Biochemist: The target is the Holliday junction resolvase RecU from Clostridium: MQNQGKKFEQDFYNSFLSSHKKVFIYRLRDSSSAWNIGEKGRFTISNMCDFIAFYKKLLLLELKSFRGKSCPFTNIKKHQVVEMYNSQKNCDDVKAFFIFNFRDLKETYAVNINYIYNIYTERTRKSVSLNFCKENGTLIGQEIKRTRYSYNLKKFLEDIA

The starting antibody Fv, numbered sequentially along each chain, is: VH: QVKLVESGGGVVQPGRSLRLSCEASGFTVSDHAMHWVRQAPGKGLEWVAVIPRNGGNMYYADSVKGRFTISRDNSKNTVFMQMDSLRAEDTAVYYCHRRYGDFDYKGDYWGQGTLVTVSS VL: DIQMTQSPSTLSASVGDRVTITCRASQFIDDELAWYQQKPGKAPKLLIYKASSLESGVPSRFSGSGSETHFTLTISSLQPDDVATYYCQEIYDLPYTFGQGTKVEIK

The predicted pose of the binder on its target:
Amino acid sequence: MQNQGKKFEQDFYNSFLSSHKKVFIYRLRDSSSAWNIGEKGRFTISNMCDFIAFYKKLLLLELKSFRGKSCPFTNIKKHQVVEMYNSQKNCDDVKAFFIFNFRDLKETYAVNINYIYNIYTERTRKSVSLNFCKENGTLIGQEIKRTRYSYNLKKFLEDIA
Amino acid sequence: QVKLVESGGGVVQPGRSLRLSCEASGFTVSDHAMHWVRQAPGKGLEWVAVIPRNGGNMYYADSVKGRFTISRDNSKNTVFMQMDSLRAEDTAVYYCHRRYGDFDYKGDYWGQGTLVTVSS
Amino acid sequence: DIQMTQSPSTLSASVGDRVTITCRASQFIDDELAWYQQKPGKAPKLLIYKASSLESGVPSRFSGSGSETHFTLTISSLQPDDVATYYCQEIYDLPYTFGQGTKVEIK
């Protein structure tokens, strides 16, 4: 049985694939595989984000699914924020987003990395709140289909242009 | 320097319409969520509406939902509020507000307000 | 919707007095509370954001405290310039509700 975060990722992935005929999306796997360097040790590679996607621009997407009205910064990895921010800053054809899924509210928002970077690096916040997402993000509509969610990416993809 | 200037207030009869404007200077209006807050004469402040920075899903107080529409024209750096089916209880000074905590800036800015009077 | 209840509705004090205004939220709002000052005929002015952070240019005699559902605005030594109506506002969940206001007067 998948955890709720992995269910969100799969439903989003499927919705993205069906959203337009000229899209690409690829799940980056966090490597939990140990590399045996002889008998001396192992290490784990952590990815920049959950998905690399394409629609008119290269998209870097990090997905967060949680309960309540805020996503604590303790659930957001610093290296992902910095790497996604720098990637978008350094290339006009790269856009990076956090996708926040408020599970119990059944609300989902795409927020550009620039806005996350600013509040993450400032001292005045400890979380990404629902009101922050409503004011600074794009609402991604959702509806239940049988036992899984379908996400309406139309507005999000229009904003990529 | 940031400045907000409301206009379009006046005296109208119940059931009529008015359109308020909030012209912004010193910043790009589409970089911020923009709010309307109203105050009836001798009464307290009431939040009315918000347009998010990306122009996505607008939000309204229950007292105005279905009658008022917030919008924005980025080429004019201006926020609007279309007020339809006006009622006597809509009589208030209407303030345009850029609330603290918006992206890139922590300042809190209000316009001078524009008076709307709804009376027969 | 979140209801914000201010106390007292009107407050009279002497210059130099310590003044405390309270604001209670009907539900959890974390620290997402602002205090505004409004003088007659003027737009509101932000004093305190995030429950306890002093806005630039606001005199240090103003302070805010509290979290979750109970908040206070304190003026350590009331001055004539502080005669105004004070409002709290939650910005935790839309619609962003104001308290009903507290009018502060000099005796």

Structural biologist: Every structure and binding outcome here is a computational prediction, not a measurement.

Biochemist: What happens with light D93A?

Structural biologist: Light Asp93, in CDR-L3, forms a salt bridge with target Lys69. The mutation is predicted to weaken binding sharply, and the antibody cannot be placed reliably. Alanine has no charge to offer the lysine, which probably explains the loss.

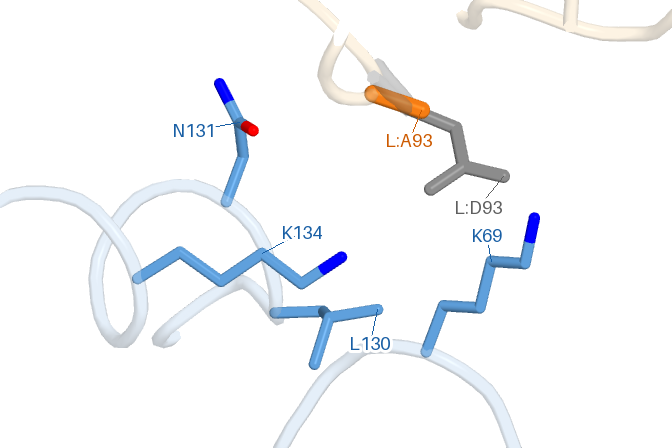
Light D93A near target Lys69, with the old side chain gray, the new one orange and target residues blue. The close-ups each come from a single predicted structure, whose polar contacts are dashed; a bond that most other predictions lack is treated as absent in the text.

Biochemist: And light Y96T, in the same loop?

Structural biologist: Light Tyr96 rests against target Asn131 and Glu135, hydrogen bonding to the glutamate. Threonine is predicted to diminish binding greatly, leaving the docking uncertain. It keeps a hydroxyl but is probably too short to reach that target helix.

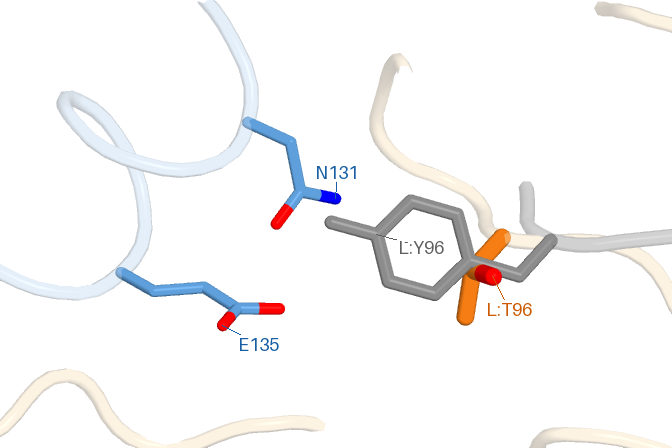
Light Y96T beside target Asn131 and Glu135.

Biochemist: What about heavy N57M + G101Q with light I91R + L94E?

Structural biologist: Heavy Asn57 touches target Leu139, while heavy Gly101 has no consistent partner. Light Ile91 makes a backbone hydrogen bond to target Asn131, and light Leu94 lies against target Lys134. The combination is predicted to weaken binding severely. No dependable complex emerges, and no single mutation can be blamed.

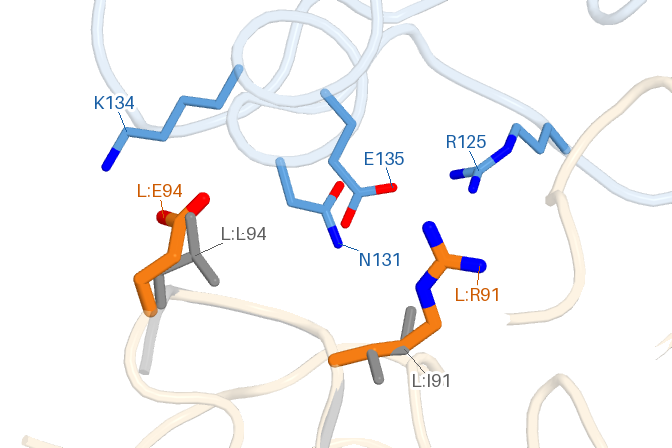
Light L94E + I91R overlaid on the earlier pose, near target Arg125, Asn131, Lys134 and Glu135.

Biochemist: How does heavy A33P + N54Y fare?

Structural biologist: Heavy Ala33, in CDR-H1, touches target Glu135. Heavy Asn54, in CDR-H2, hydrogen bonds to target Thr138 and the backbone of target Gly137. This mutant is predicted to boost binding and becomes the working design. Heavy Pro33 keeps the glutamate contact, while heavy Tyr54 meets target Phe97 and Tyr115. Aromatic packing or a stiffer CDR-H1 could be responsible.

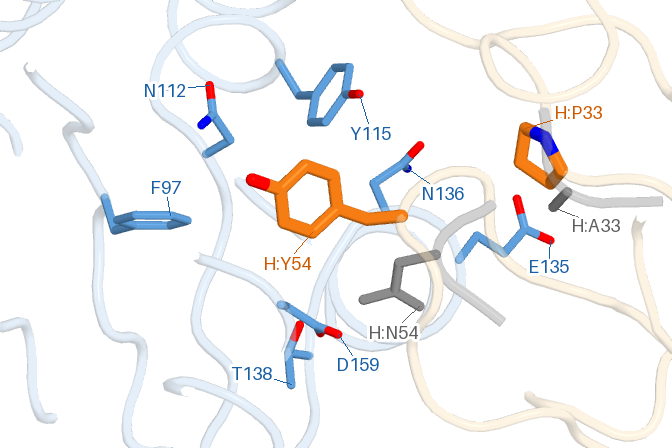
Heavy A33P + N54Y among target Phe97, Tyr115, Glu135 and Thr138.

Biochemist: Suppose we add heavy P52H + R99P?

Structural biologist: Both original residues meet target Glu135, heavy Pro52 through packing and heavy Arg99 through a salt bridge from CDR-H3. The pair is predicted to diminish binding drastically, with no trustworthy placement. Losing the charge pair is a plausible cause, though histidine might also crowd the site.

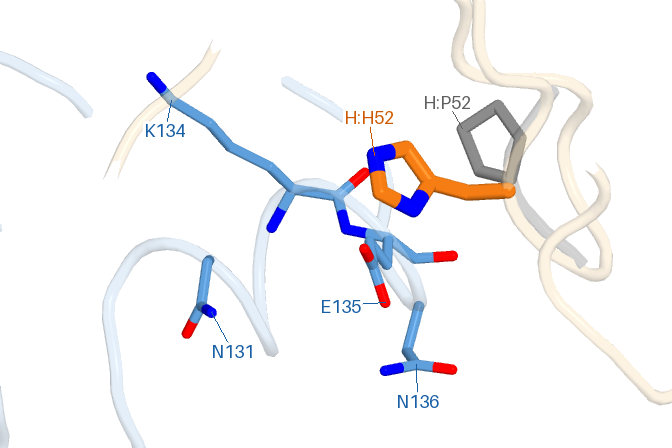
Heavy P52H overlaid on the earlier pose, near target Lys134, Glu135 and Asn136.

Biochemist: What does heavy R53Q do?

Structural biologist: Heavy Arg53 lies against target Tyr115 and Asn136, hydrogen bonds to that asparagine, and pairs backbone to backbone with target Glu135. Glutamine is predicted to weaken binding greatly, and the binding mode becomes unclear. It could still make the backbone bond, so arginine's length and guanidinium group probably matter.

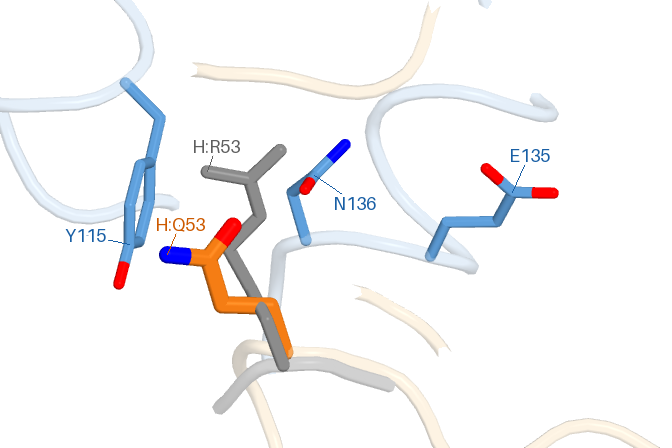
Heavy R53Q overlaid on the earlier pose, beside target Tyr115, Glu135 and Asn136.

Biochemist: And heavy P33A + F103D?

Structural biologist: Heavy Pro33 touches target Glu135, and heavy Phe103, in CDR-H3, now contacts target Asn118, Glu122 and Phe132. The mutant is predicted to leave binding about the same, so the working design stands. Heavy Ala33 still touches the glutamate, and heavy Asp103 meets target Asn118 with a hydrogen bond. Either both mutations are neutral or they offset each other.

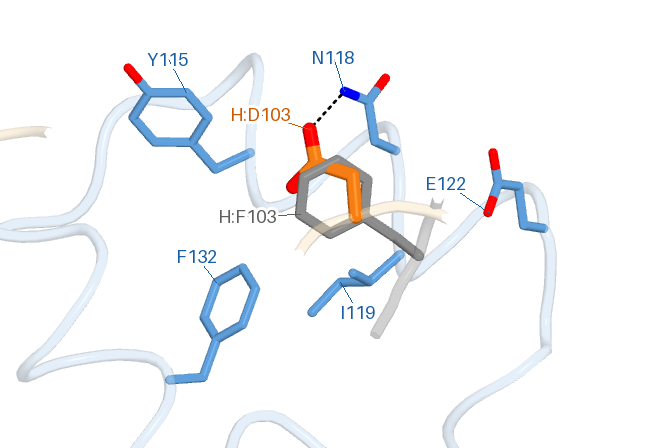
Heavy F103D near target Asn118, Glu122 and Phe132.

Biochemist: How does light Y96T behave in the current working design?

Structural biologist: Light Tyr96 still packs against target Asn131 and Glu135 and hydrogen bonds to the latter. Once again, threonine is predicted to diminish binding sharply, without a reliable complex. The heavy chain mutations apparently cannot cover for the tyrosine.

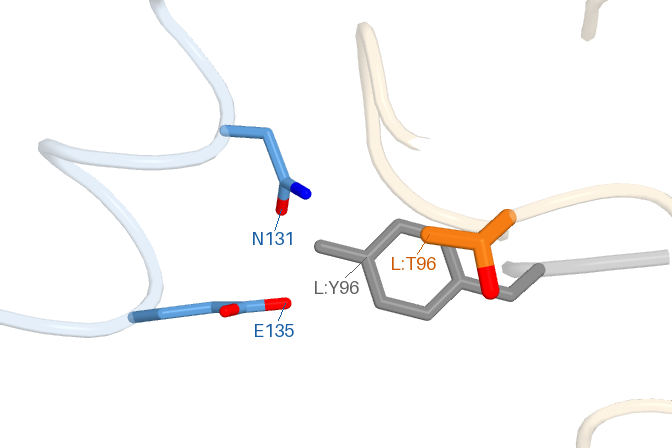
Light Y96T with target Asn131 and Glu135.

Biochemist: What about heavy P33L + D102Y?

Structural biologist: Heavy Pro33 sits against target Glu135, and heavy Asp102 forms a salt bridge with target Arg125. Together the mutations are predicted to weaken binding severely, and the antibody finds no convincing position. Leucine may be too bulky, or the missing charge may be the problem.

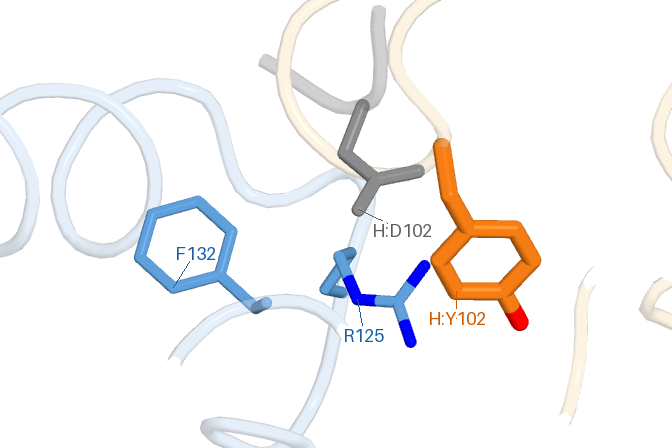
Heavy D102Y overlaid on the earlier pose, near target Arg125 and Phe132.

Biochemist: And heavy F103Y with light Y96F, where one ring gains a hydroxyl and the other loses one?

Structural biologist: Heavy Phe103 contacts target Asn118, Glu122 and Phe132, while light Tyr96 touches target Asn131 and hydrogen bonds to target Glu135. This exchange is predicted to diminish binding greatly, leaving the orientation unresolved. Light Phe96 cannot make that hydrogen bond, a likely cost, but heavy Tyr103 may also fit poorly.

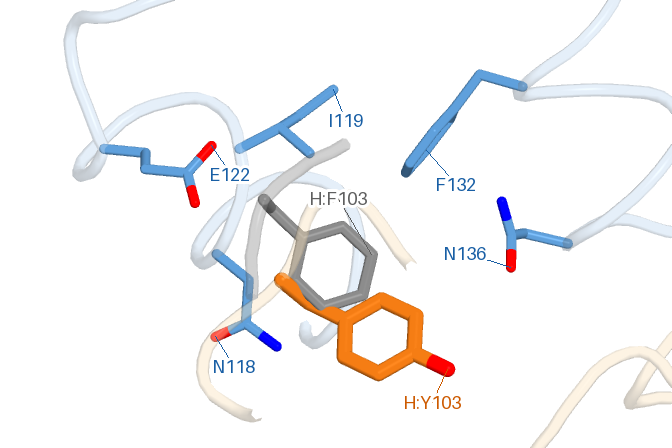
Heavy F103Y near target Asn118, Glu122 and Phe132.

Biochemist: What does heavy F103D do alone?

Structural biologist: It replaces the same ring beside target Asn118, Glu122 and Phe132. It is predicted to strengthen binding and joins the working design. Heavy Asp103 packs only against target Asn118, so the contacts don't explain the gain. Since pairing it with heavy P33A gives no benefit, proline seems preferable to alanine at heavy position 33.

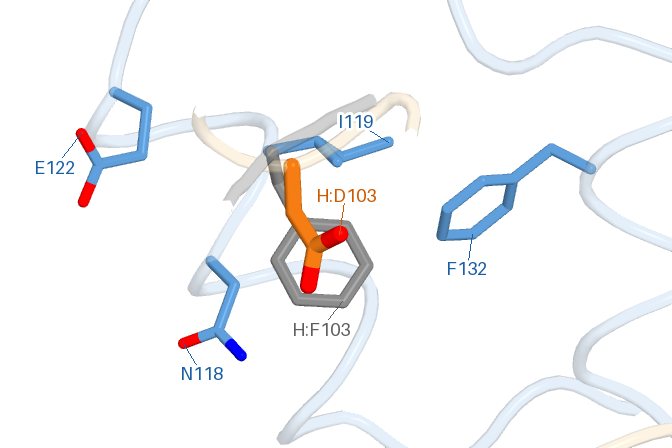
Heavy F103D beside target Asn118, Ile119, Glu122 and Phe132.

Biochemist: How about heavy Y54P + G56S?

Structural biologist: Heavy Tyr54 lies against target Phe97, Tyr115 and Asp159, while heavy Gly56 only grazes target Lys155 and Asp159. The mutant is predicted to boost binding and becomes the working design.

Heavy Pro54 settles against target Asn136 and Gly137. Heavy Ser56 makes a backbone hydrogen bond to target Lys155 and also bonds to target Asp159. In addition, heavy Asn57 hydrogen bonds to that lysine, and heavy Asp103 reaches target Phe132. CDR-H2 may fit more closely, though neither mutation can take the credit alone.

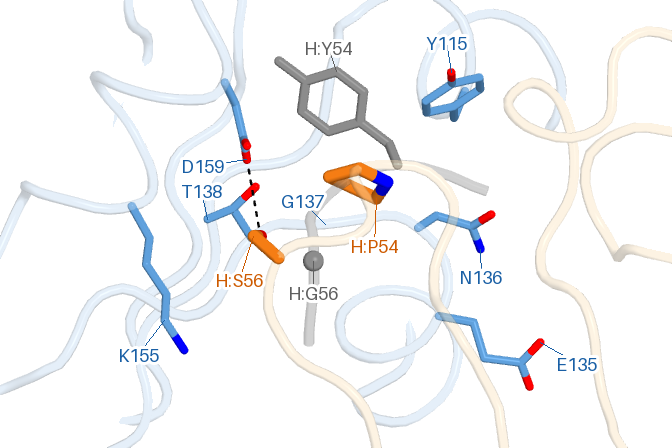
Heavy Y54P + G56S near target Asn136, Gly137, Lys155 and Asp159.

Biochemist: What happens with heavy S56V and light I91L + Y92R + D93E?

Structural biologist: Heavy Ser56 has those bonds to target Lys155 and Asp159. Light Ile91 bonds through its backbone to target Asn131, light Tyr92 touches target Lys69, and light Asp93 forms salt bridges with target Lys69 and Lys134. The set is predicted to strengthen binding, and all of it enters the working design.

Heavy Val56 packs against target Thr138, Lys155 and Asp159. Light Leu91 retains the backbone bond, light Arg92 just brushes target Asn131, and light Glu93 keeps the bridge to target Lys69. Heavy Asn57 trades its lysine bond for one to the backbone of target Leu139, heavy Pro52 reaches target Lys134, and light Lys50 bonds to the backbone of target Thr124. Closer packing may help, but the contributions cannot be separated.

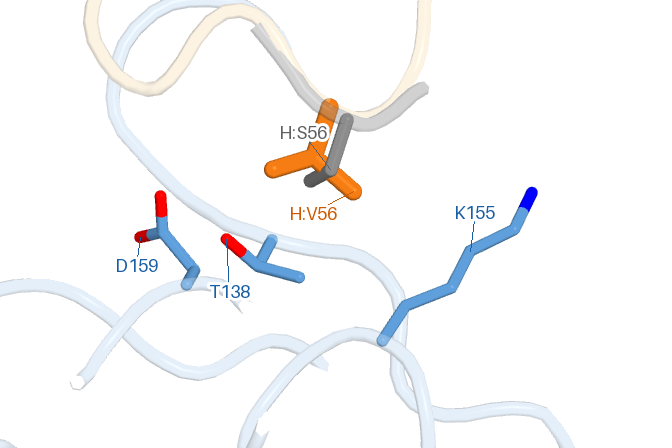
Heavy S56V among target Thr138, Lys155 and Asp159.

Biochemist: And light E93L + Y96P?

Structural biologist: Light Glu93 pairs with target Lys69, and light Tyr96 packs against and hydrogen bonds to target Asn131 and Glu135. This is predicted to diminish binding, though less severely than the earlier losses at these positions, and is not kept.

Light Leu93 only skims target Lys69, Leu130 and Asn131, light Pro96 makes no lasting contact, and heavy His35 loses a hydrogen bond to target Glu135. New packing, of heavy Asp102 against target Ile119 and light Lys50 against target Arg125, apparently cannot replace the polar contacts.

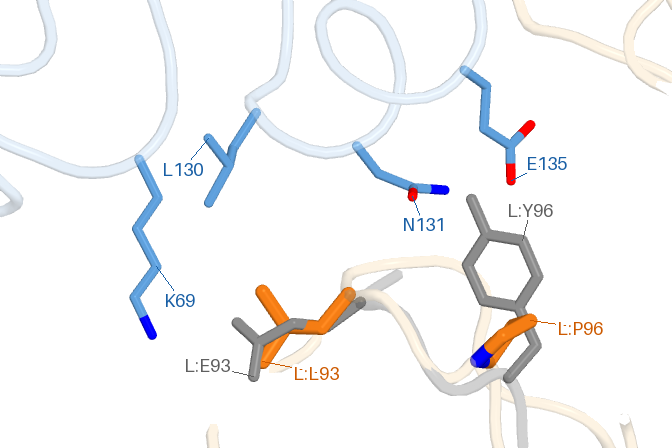
Light E93L + Y96P near target Lys69, Leu130, Asn131 and Glu135.

Biochemist: What if heavy V56G restores the original glycine?

Structural biologist: Heavy Val56 nestles among target Thr138, Lys155 and Asp159. The reversal is predicted to weaken binding sharply. Heavy Gly56 scarcely reaches the target, heavy Pro52 loses target Lys134, and heavy Pro54 loses target Asn136 and Gly137. In this version of CDR-H2, a side chain here probably steadies the whole loop.

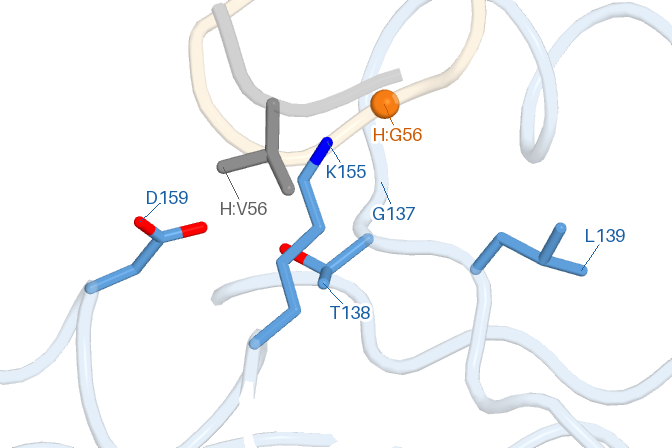
Heavy V56G near target Gly137, Thr138, Lys155 and Asp159.

Biochemist: What about heavy P54N + N57Y + R99H + D102E?

Structural biologist: Heavy Pro54 touches target Asn136 and Gly137, and heavy Asn57 bonds to the backbone of target Leu139. Heavy Arg99 pairs with target Glu135, while heavy Asp102 pairs with target Arg125 and touches target Phe132. The combination is predicted to diminish binding drastically and yields no credible complex. The short, mostly neutral histidine probably cannot sustain arginine's salt bridge, but any of these mutations could contribute.

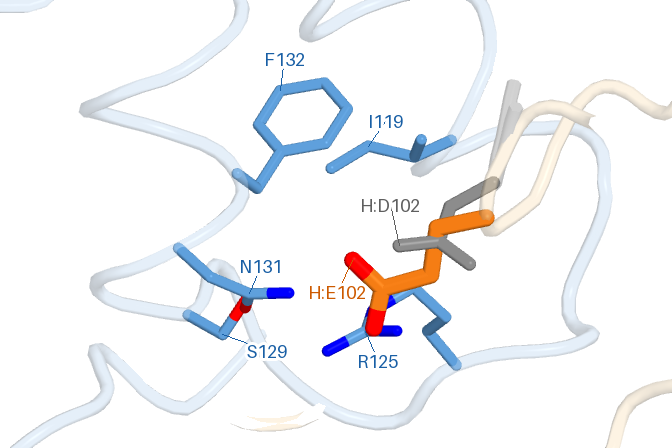
Heavy D102E overlaid on the earlier pose, near target Arg125 and Phe132.

Biochemist: Which design comes out best overall?

Structural biologist: The one carrying heavy A33P + N54P + G56V + F103D and light I91L + Y92R + D93E. It is predicted to strengthen binding greatly over the start, with a confidently modelled interface. Its sequence is: VH: QVKLVESGGGVVQPGRSLRLSCEASGFTVSDHPMHWVRQAPGKGLEWVAVIPRPGVNMYYADSVKGRFTISRDNSKNTVFMQMDSLRAEDTAVYYCHRRYGDDDYKGDYWGQGTLVTVSS VL: DIQMTQSPSTLSASVGDRVTITCRASQFIDDELAWYQQKPGKAPKLLIYKASSLESGVPSRFSGSGSETHFTLTISSLQPDDVATYYCQELRELPYTFGQGTKVEIK

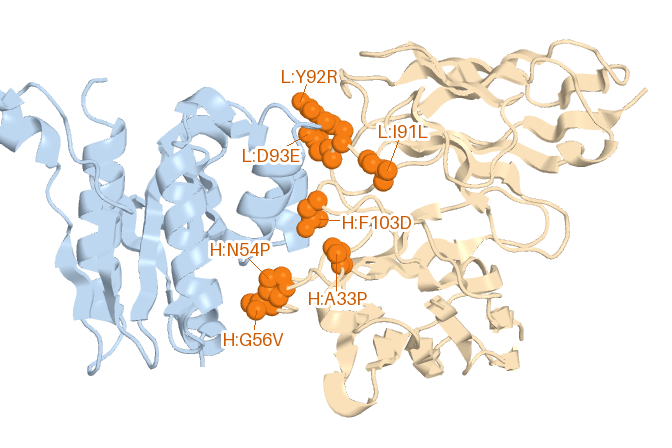
The whole final complex, with the target pale blue, the binder pale orange and side chains that differ from the start as orange spheres.

Biochemist: So what does this target want from a binder?

Structural biologist: The predictions center on target Glu135, which takes a salt bridge from heavy Arg99 and hydrogen bonds from heavy His35 and light Tyr96, with compact prolines at heavy 33 and 52 alongside. They favor a long arginine at heavy 53 against target Tyr115 and Asn136, and acidic residues at light 93 and heavy 102 facing target Lys69 and Arg125. They also favor valine at heavy 56 beside Pro54, and aspartate over phenylalanine at heavy 103.

Single mutations argue against removing the acid at light 93, shortening light Tyr96 or heavy Arg53, and returning heavy 56 to glycine. Replacing heavy Arg99 or Asp102 also looks risky, although that evidence comes only from combined mutations.